# A nanobody against a TrmB-type transcription regulator

The starting design is a nanobody (VHH) whose three CDR loops rest against a largely helical face of its target, a TrmB N-terminal domain-containing transcription regulator from a marine sediment metagenome.

Target sequence: MNNNSEKTMLSEKELKASNALKRLGIPKMENIILLCLFEKEGLTAREIERTADLRQPEVSQSVNALKRKGWIKASSIRKDGKGRPYDRFHLAKSIEEIRADIKGMVQKEIETEKQDMNALYDMLGIET

Starting design: EVQLVESGGGLVQAGGSLRLSCVASGISSDSLIMAWYRQPPGNERDWVATIIGFYLLYADSVKGRFTVSRDNAKNTLYLQMNSLEPEDTATYYCWDNKNDIWGQGTLVTVSS

A model of the two together, with the target as the first chain:
Amino acid sequence: MNNNSEKTMLSEKELKASNALKRLGIPKMENIILLCLFEKEGLTAREIERTADLRQPEVSQSVNALKRKGWIKASSIRKDGKGRPYDRFHLAKSIEEIRADIKGMVQKEIETEKQDMNALYDMLGIET
Amino acid sequence: EVQLVESGGGLVQAGGSLRLSCVASGISSDSLIMAWYRQPPGNERDWVATIIGFYLLYADSVKGRFTVSRDNAKNTLYLQMNSLEPEDTATYYCWDNKNDIWGQGTLVTVSS
Repeated sequence: MNNNSEKTMLSEKELKASNALKRLGIPKMENIILLCLFEKEGLTAREIERTADLRQPEVSQSVNALKRKGWIKASSIRKDGKGRPYDRFHLAKSIEEIRADIKGMVQKEIETEKQDMNALYDMLGIET
Repeated sequence: EVQLVESGGGLVQAGGSLRLSCVASGISSDSLIMAWYRQPPGNERDWVATIIGFYLLYADSVKGRFTVSRDNAKNTLYLQMNSLEPEDTATYYCWDNKNDIWGQGTLVTVSS
């Protein structure tokens, strides 16, 4: 009878996390690529494009940003072929460490907003 | 062992609606990426929609008419299909990326 509210609670938590990422300015494409690698490591750019319906420039830009955050790394494969080696992408730290990094970013943003609001309320003489 | 079973297909008039279900057995909600594909009669399998975490991705041909959703408590992926057109006639397949498995499919026929 009351199973529907329990089902929506998990969905609500996921929606709240997505909204927090949007407020942090973490691009959707970076998050999608990260989720792809959470499920399968060792993906090539082409495999990511197919899975996440992304275009090659978006994948390249997002991969570089994720490397800069320290969340993914690349390895080169098939050096004995005739073509250039191509990169496969992996997580650079554990899924739990990456989740903790994101959670910390969200929490820091919330605290900054609270401090800014308190400063504004003090300036305007508004009781909190 | 993981298996996917689609259901909810049938015959429907153009403009009508159907809701497809894909029940995953033998697996928990730890699959992040699941998708719907369809194979029209005599044609190749086409991508329809993907759920990846809480992101919803759609083929252009179904945007605004189809909605993919997921109930992790029931291990079920849904495809709500509204404003159906004859071009939507196909066998619809559920796909789980983590295990790389497909269901057996459910037939949707849209008549004029």

All structures and binding effects here are predictions from computer-built interfaces, not measurements. Residues are numbered sequentially along each chain, not by an antibody scheme.

In CDR1, binder L32 and I33 form backbone hydrogen bonds to target E39, and I33 also lies against target C36 and T51. In CDR2, binder F54 rests on the target helix carrying E14, A17 and S18, while binder I52 and Y55 cover the one carrying I32 and L35. Binder L57 and framework W47 meet target loop residues A52 and D53, respectively. In CDR3, binder N97 and K98 reach the target around E39 and K40.

Each variant is built from and compared with the parent sequence, the best design so far.

## CDR1 and CDR2 on the target's helices

The combination I33->N, I52->M and K98->R is predicted to reduce affinity relative to the parent sequence. The two binder isoleucines supply compact, branched surfaces around target L35 and C36, and binder K98 lies along target E39. A polar asparagine or flexible methionine may fit less well, but the variant has no reliable pose to show it.

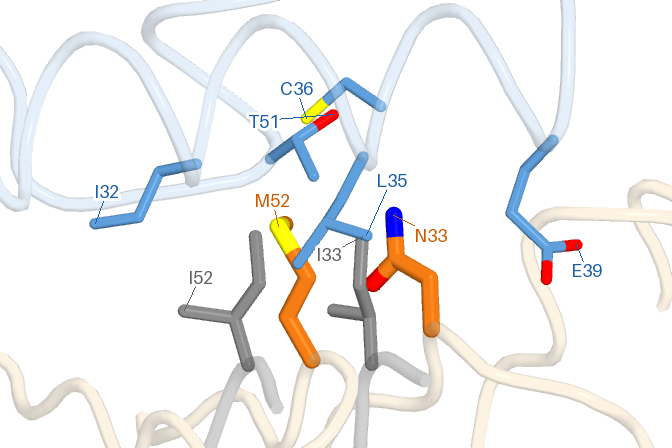
Binder I52->M and I33->N are shown near target I32, L35, C36, E39 and T51, with old side chains gray, new ones orange and target residues blue. Each close-up shows one of several predicted models, with close polar atoms joined by dashes; the text counts only contacts that most of the models share.

The sequence containing S31->Y, Y55->P and L57->E is expected to bind more loosely. In the parent, binder S31 only grazes target E39, whereas binder Y55 packs against target K28, N31, I32 and L35 and hydrogen-bonds to N31. The new contacts are uncertain, but proline plausibly gives up that broad surface and constrains the loop.

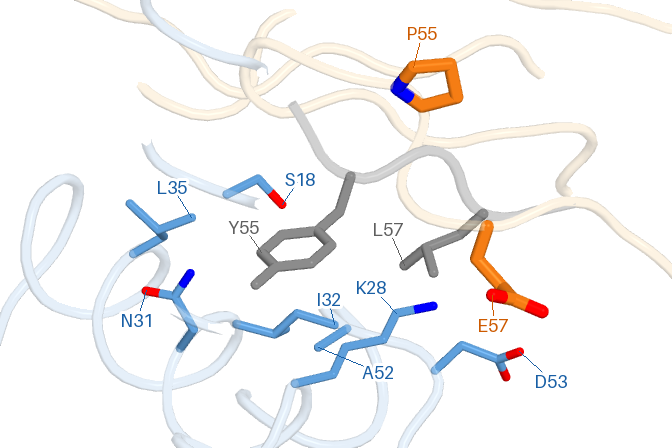
Binder Y55->P and L57->E are overlaid on the earlier pose, near target K28, N31, I32 and A52.

For L32->R with F54->T, the computed effect on binding is unfavorable. No dependable placement emerges. Threonine is probably too small to cover target E14, A17 and S18 as phenylalanine does, and any attraction between the new arginine and target E39 seems not to compensate.

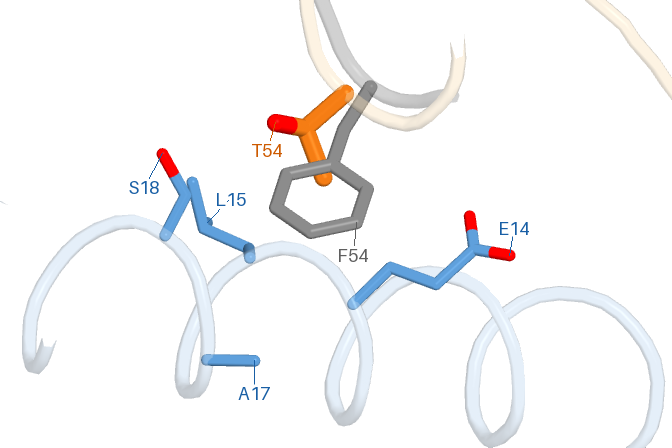
Binder F54->T is overlaid on the earlier pose, beside target E14, L15, A17 and S18.

In the L57->E variant, the binder's predicted hold on the target is weaker. This replacement therefore carries a cost even alone. Leucine touches the methyl group of target A52, and although the glutamate cannot be placed with confidence, a carboxylate is likely a poor partner for that nonpolar spot.

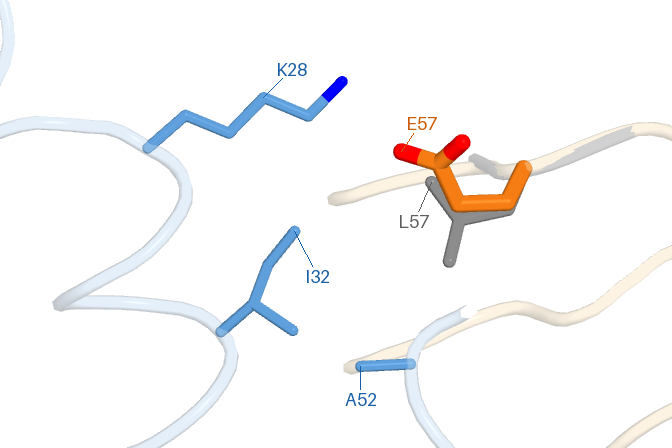
Binder L57->E is overlaid on the earlier pose, near target K28, I32 and A52.

With T50->D and K98->G, the modelled binder appears to bind less tightly, and its position is unresolved. Binder T50 only brushes target T51, but aspartate could bring an unpaired charge into the interface. Glycine removes the lysine chain that lies against target E39, along with its complementary charge.

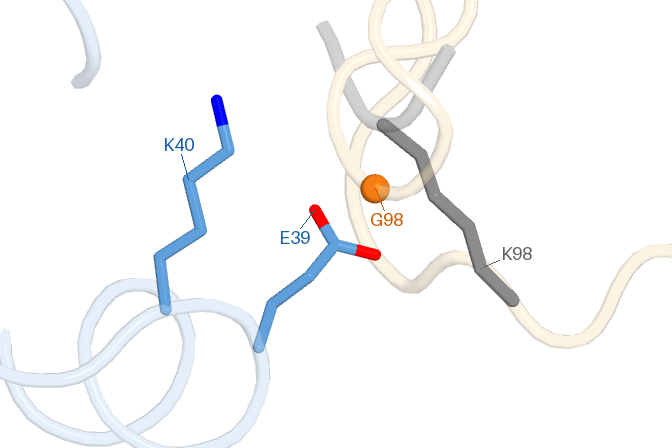
Binder K98->G is shown beside target E39 and K40.

Under L32->I, I33->L and Y55->F, predicted affinity moves downward. These conservative replacements alter the branching next to target E39 and remove the tyrosine hydroxyl, a likely partner for target N31. Without a trustworthy pose, the effects of shape and hydrogen bonding cannot be separated.

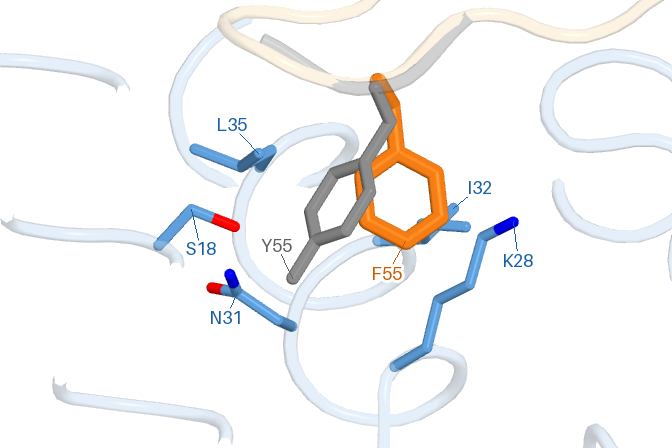
Binder Y55->F is overlaid on the earlier pose, among target S18, K28, N31, I32 and L35.

The pair I33->R and L57->W is predicted to lower affinity. Both put much larger side chains where aliphatic ones lie against the target, the first at C36, E39 and T51 and the second at A52. Crowding is a reasonable guess, though the new arrangement is unclear.

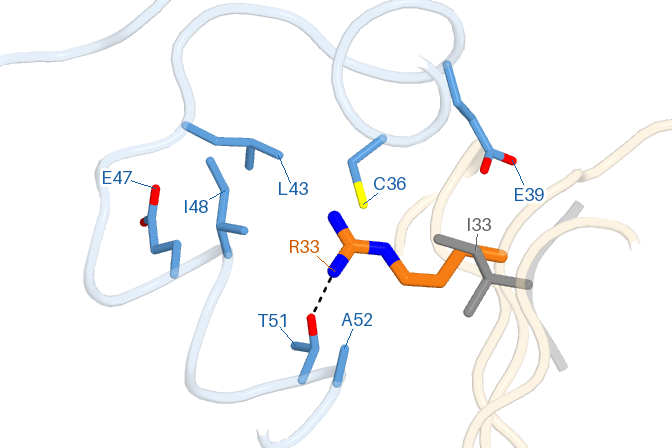
Binder I33->R is shown with target C36, E39, L43, I48 and T51.

The sequence containing S31->L, I52->Y and F54->L is computed to bind more loosely, with no well-defined pose. Tyrosine may be too bulky for the isoleucine's place on target I32 and L35, while leucine offers target E14, A17 and S18 less surface than a ring does.

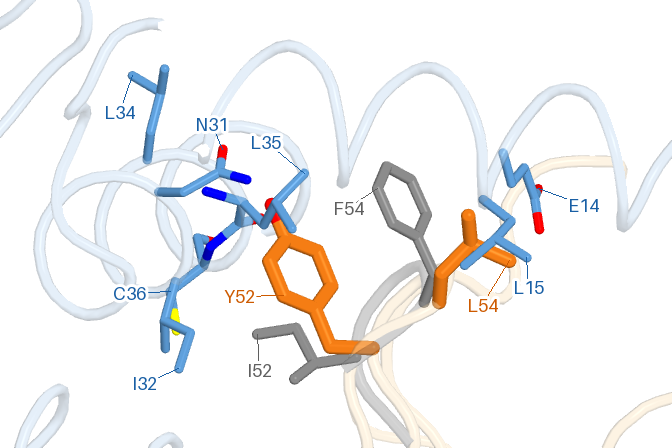
Binder F54->L and I52->Y are overlaid on the earlier pose, near target E14, L15, I32 and L35.

For T50->L with F54->L, the predicted effect is unfavorable, and the new contacts cannot be assigned. Every variant so far that removes the ring at binder position 54 fares worse, which suggests that it matters. None changes it alone, however, and here the binder also loses a hydroxyl near target T51.

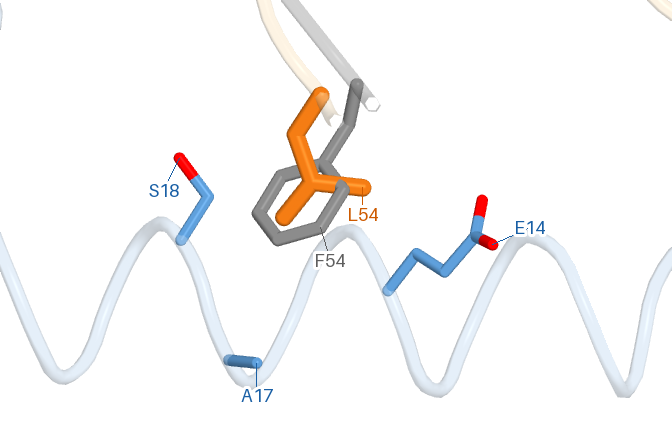
Binder F54->L is overlaid on the earlier pose, beside target E14, A17 and S18.

In the D30->A variant, the modelled hold on the target is essentially unchanged. Binder D30 only skims target E39 and alanine makes no lasting contact, so this position looks peripheral. Binder L57 picks up contact with target I32 without evident benefit, and the starting design remains the parent sequence.

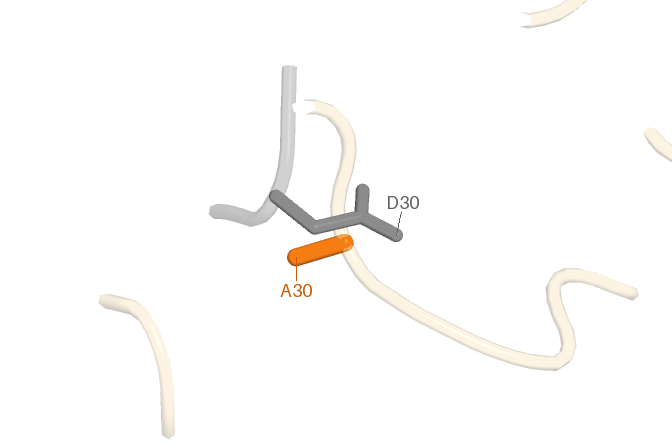
Binder D30->A is shown with no target residue close enough to draw.

## The CDR2 tip and its neighbors

With G53->D and F54->W, the binder appears in the prediction to bind more tightly. Binder D53 packs against target L35, which glycine hardly reaches, and the pose shifts. The tryptophan rests on target E14 alone, where phenylalanine also covers A17 and S18, so wider ring contact does not explain the gain. The added side chain or the new seating may. Both replacements enter the parent sequence.

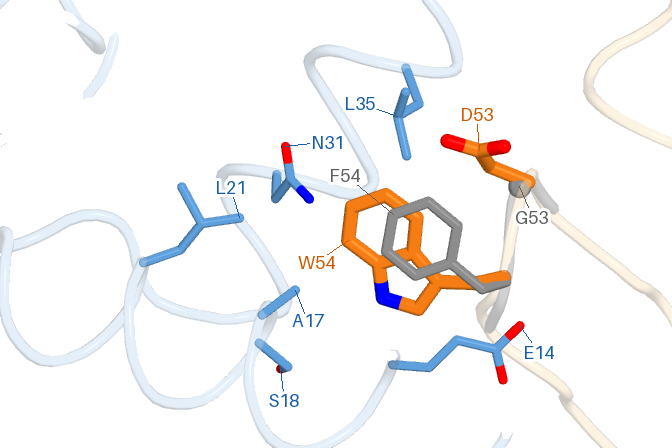
Binder F54->W and G53->D are shown near target E14, A17, S18 and L35, with the old binder laid onto the new pose.

Under I33->T, M34->L and Y55->W, computed affinity moves upward. Binder T33 keeps the backbone hydrogen bond to target E39 and the packing on target T51, loses target C36, and adds a second bond to E39. Threonine is branched like isoleucine but can offer a hydroxyl to a carboxylate.

The larger ring of binder W55 keeps target K28, N31 and I32 and extends to target L10 and S18, giving up L35 and, in this model, the hydrogen bond to N31. Binder L34, like the methionine before it, makes no steady contact. Elsewhere, binder W54 regains target A17, and binder N97 loses its backbone bond to target K40. The credit cannot be divided, and all three replacements are carried forward.

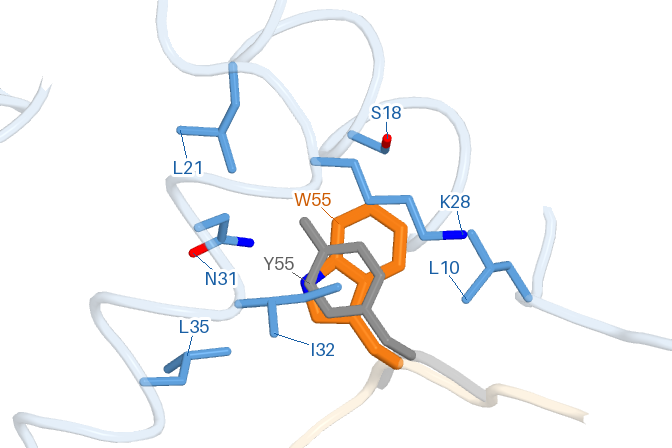
Binder Y55->W is shown among target L10, S18, K28, N31 and I32.

Compared with this parent sequence, L32->F, T50->D and L57->K are predicted to reduce affinity sharply. In the parent, binder L32 lies against target E39, binder T50 hydrogen-bonds to the backbone of target T51, and binder L57 covers target I32 and A52. The variant has no credible pose, but the two new charges may disrupt both that hydrogen bond and the nonpolar patch.

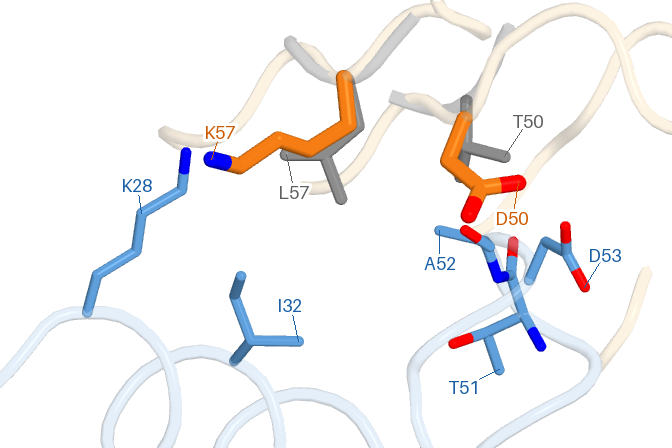
Binder L57->K and T50->D are overlaid on the earlier pose, near target I32, T51, A52 and D53.

The sequence containing L32->N, T50->L and W54->Y is expected to bind far more loosely, and it cannot be positioned reliably. Leucine has no hydroxyl for the backbone of target T51, asparagine offers less nonpolar surface along target E39, and tyrosine presents a smaller ring to target E14, A17 and S18. Any of these could contribute.

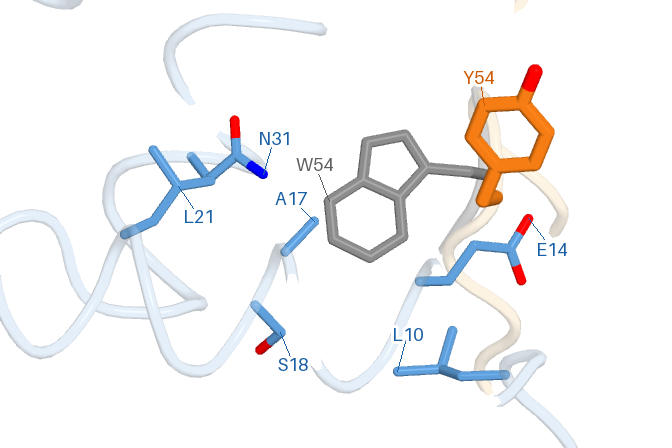
Binder W54->Y is overlaid on the earlier pose, near target L10, E14, A17 and S18.

For I52->V with W54->Y, the computed effect is strongly unfavorable. Valine touches target I32, L35 and C36, where the parent's isoleucine touches only L35. Tyrosine keeps target E14 but loses A17 and S18. This points to the loss of tryptophan as the likelier cause, although the valine is not ruled out.

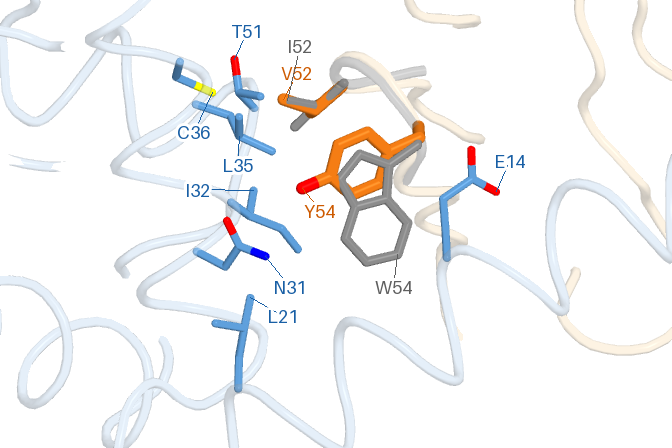
Binder W54->Y and I52->V are shown with target E14, I32, L35 and C36.

## Around target E39 and T51

In the S31->N and A35->S variant, the predicted hold is weaker. Before and after, these binder positions only graze target E39 and T51, respectively, so the cost may be indirect. Binder W95 loses its packing on target T51 and binder N97 its hydrogen bond to target E39, while binder K98 gains a backbone bond to target K40.

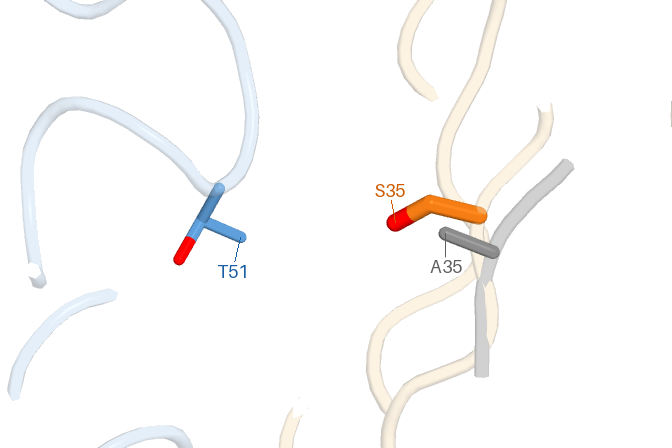
Binder A35->S is shown beside target T51.

With N97->G, the modelled binder appears to bind more tightly. Asparagine hydrogen-bonds to target E39 and glycine makes no stable contact, so the contacts do not explain the result. Glycine may allow CDR3 a more comfortable backbone shape. The replacement joins the parent sequence.

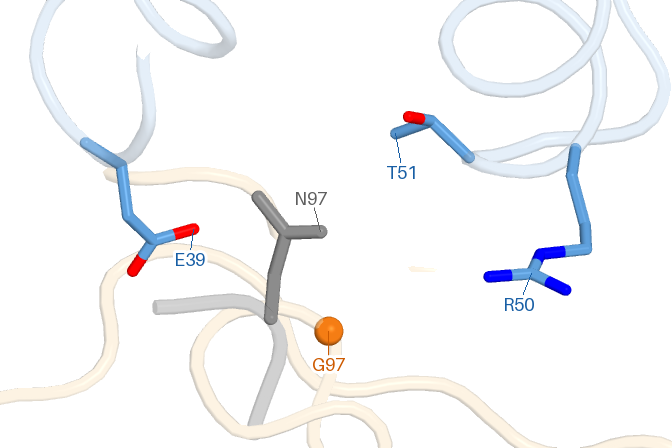
Binder N97->G is shown with target E39, R50 and T51.

Under T33->Q and D53->G, predicted affinity falls steeply. Glutamine retains only the backbone bond to target E39, and glycine nearly loses touch with target L35. As the pose shifts, binder W54 gains a hydrogen bond to target S18, but other contacts present in the parent disappear: binder R19's salt bridge with target E6, binder T50's packing on target T51, and binder W55's hydrogen bond to target N31. Binder T33, D53 or both may therefore help seat the whole nanobody.

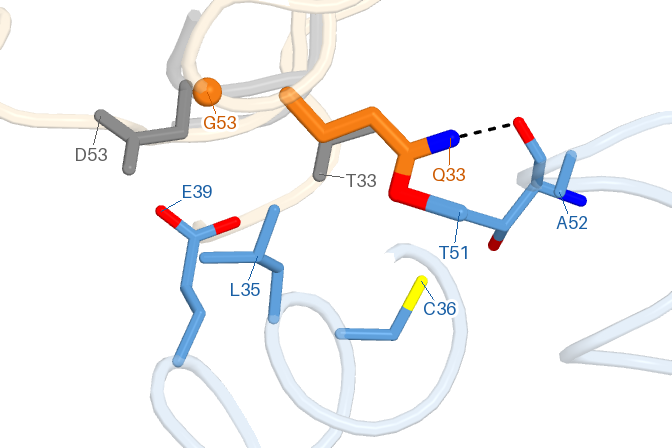
Binder T33->Q and D53->G are shown near target L35, C36, E39 and T51.

## The target's N-terminal loop

The pair S31->Q and L56->I is predicted to reduce affinity greatly, and is not kept. In the parent, binder S31 scarcely meets target E39, and binder L56 rests on target M9. Moving the branch closer to the backbone could disturb that contact or the adjacent tryptophans. However, no convincing pose is available, and every variant that replaces binder S31 fares worse, so either change may be responsible.

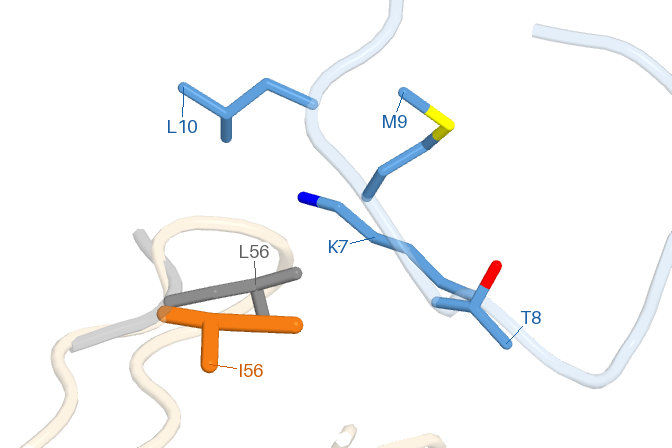
Binder L56->I is overlaid on the earlier pose, beside target K7, T8, M9 and L10.

## The whole interface

The best design carries I33->T, M34->L, G53->D, F54->W, Y55->W and N97->G. It is predicted to bind far better than the starting design, with moderate confidence in the modelled interface.

Final design: EVQLVESGGGLVQAGGSLRLSCVASGISSDSLTLAWYRQPPGNERDWVATIIDWWLLYADSVKGRFTVSRDNAKNTLYLQMNSLEPEDTATYYCWDGKNDIWGQGTLVTVSS

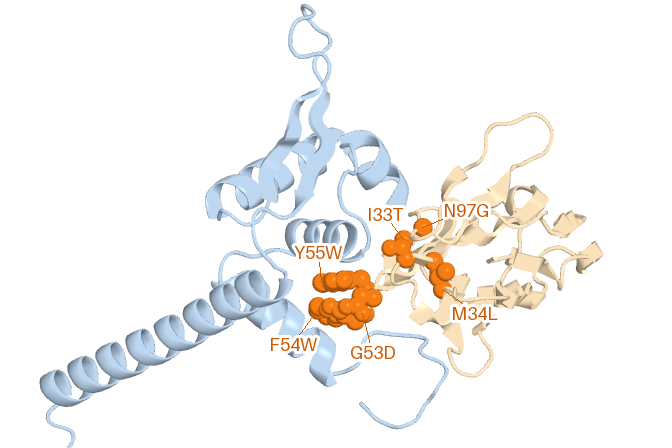
The final complex is shown with the target pale blue, the binder pale orange and side chains that differ from the start as orange spheres.

Against this target, the predictions favor a CDR2 tip with large aromatic rings: binder W54 on target E14, A17 and S18, and binder W55 reaching from target L10 and S18 to K28, N31 and I32. Beside them, binder D53 rests on target L35. Medium-sized aliphatic side chains complete the patch, with binder I52 on target I32, L35 and C36, binder L56 on target M9, and binder L57 on target I32 and A52.

At the polar sites, they favor small hydroxyl-bearing residues, with binder T33 bonding to target E39 and binder T50 to the backbone of target T51. Glycine is preferred over asparagine at binder position 97, the only gain traced to a single replacement. The final model also pairs binder R19 with target E6 and binder D100 with target R50, though neither binder position is varied.

The predictions argue against glutamate at binder position 57. Less directly, since the evidence comes from combined replacements, they also disfavor smaller side chains at binder position 54, long polar ones at 33, and aspartate or leucine at 50.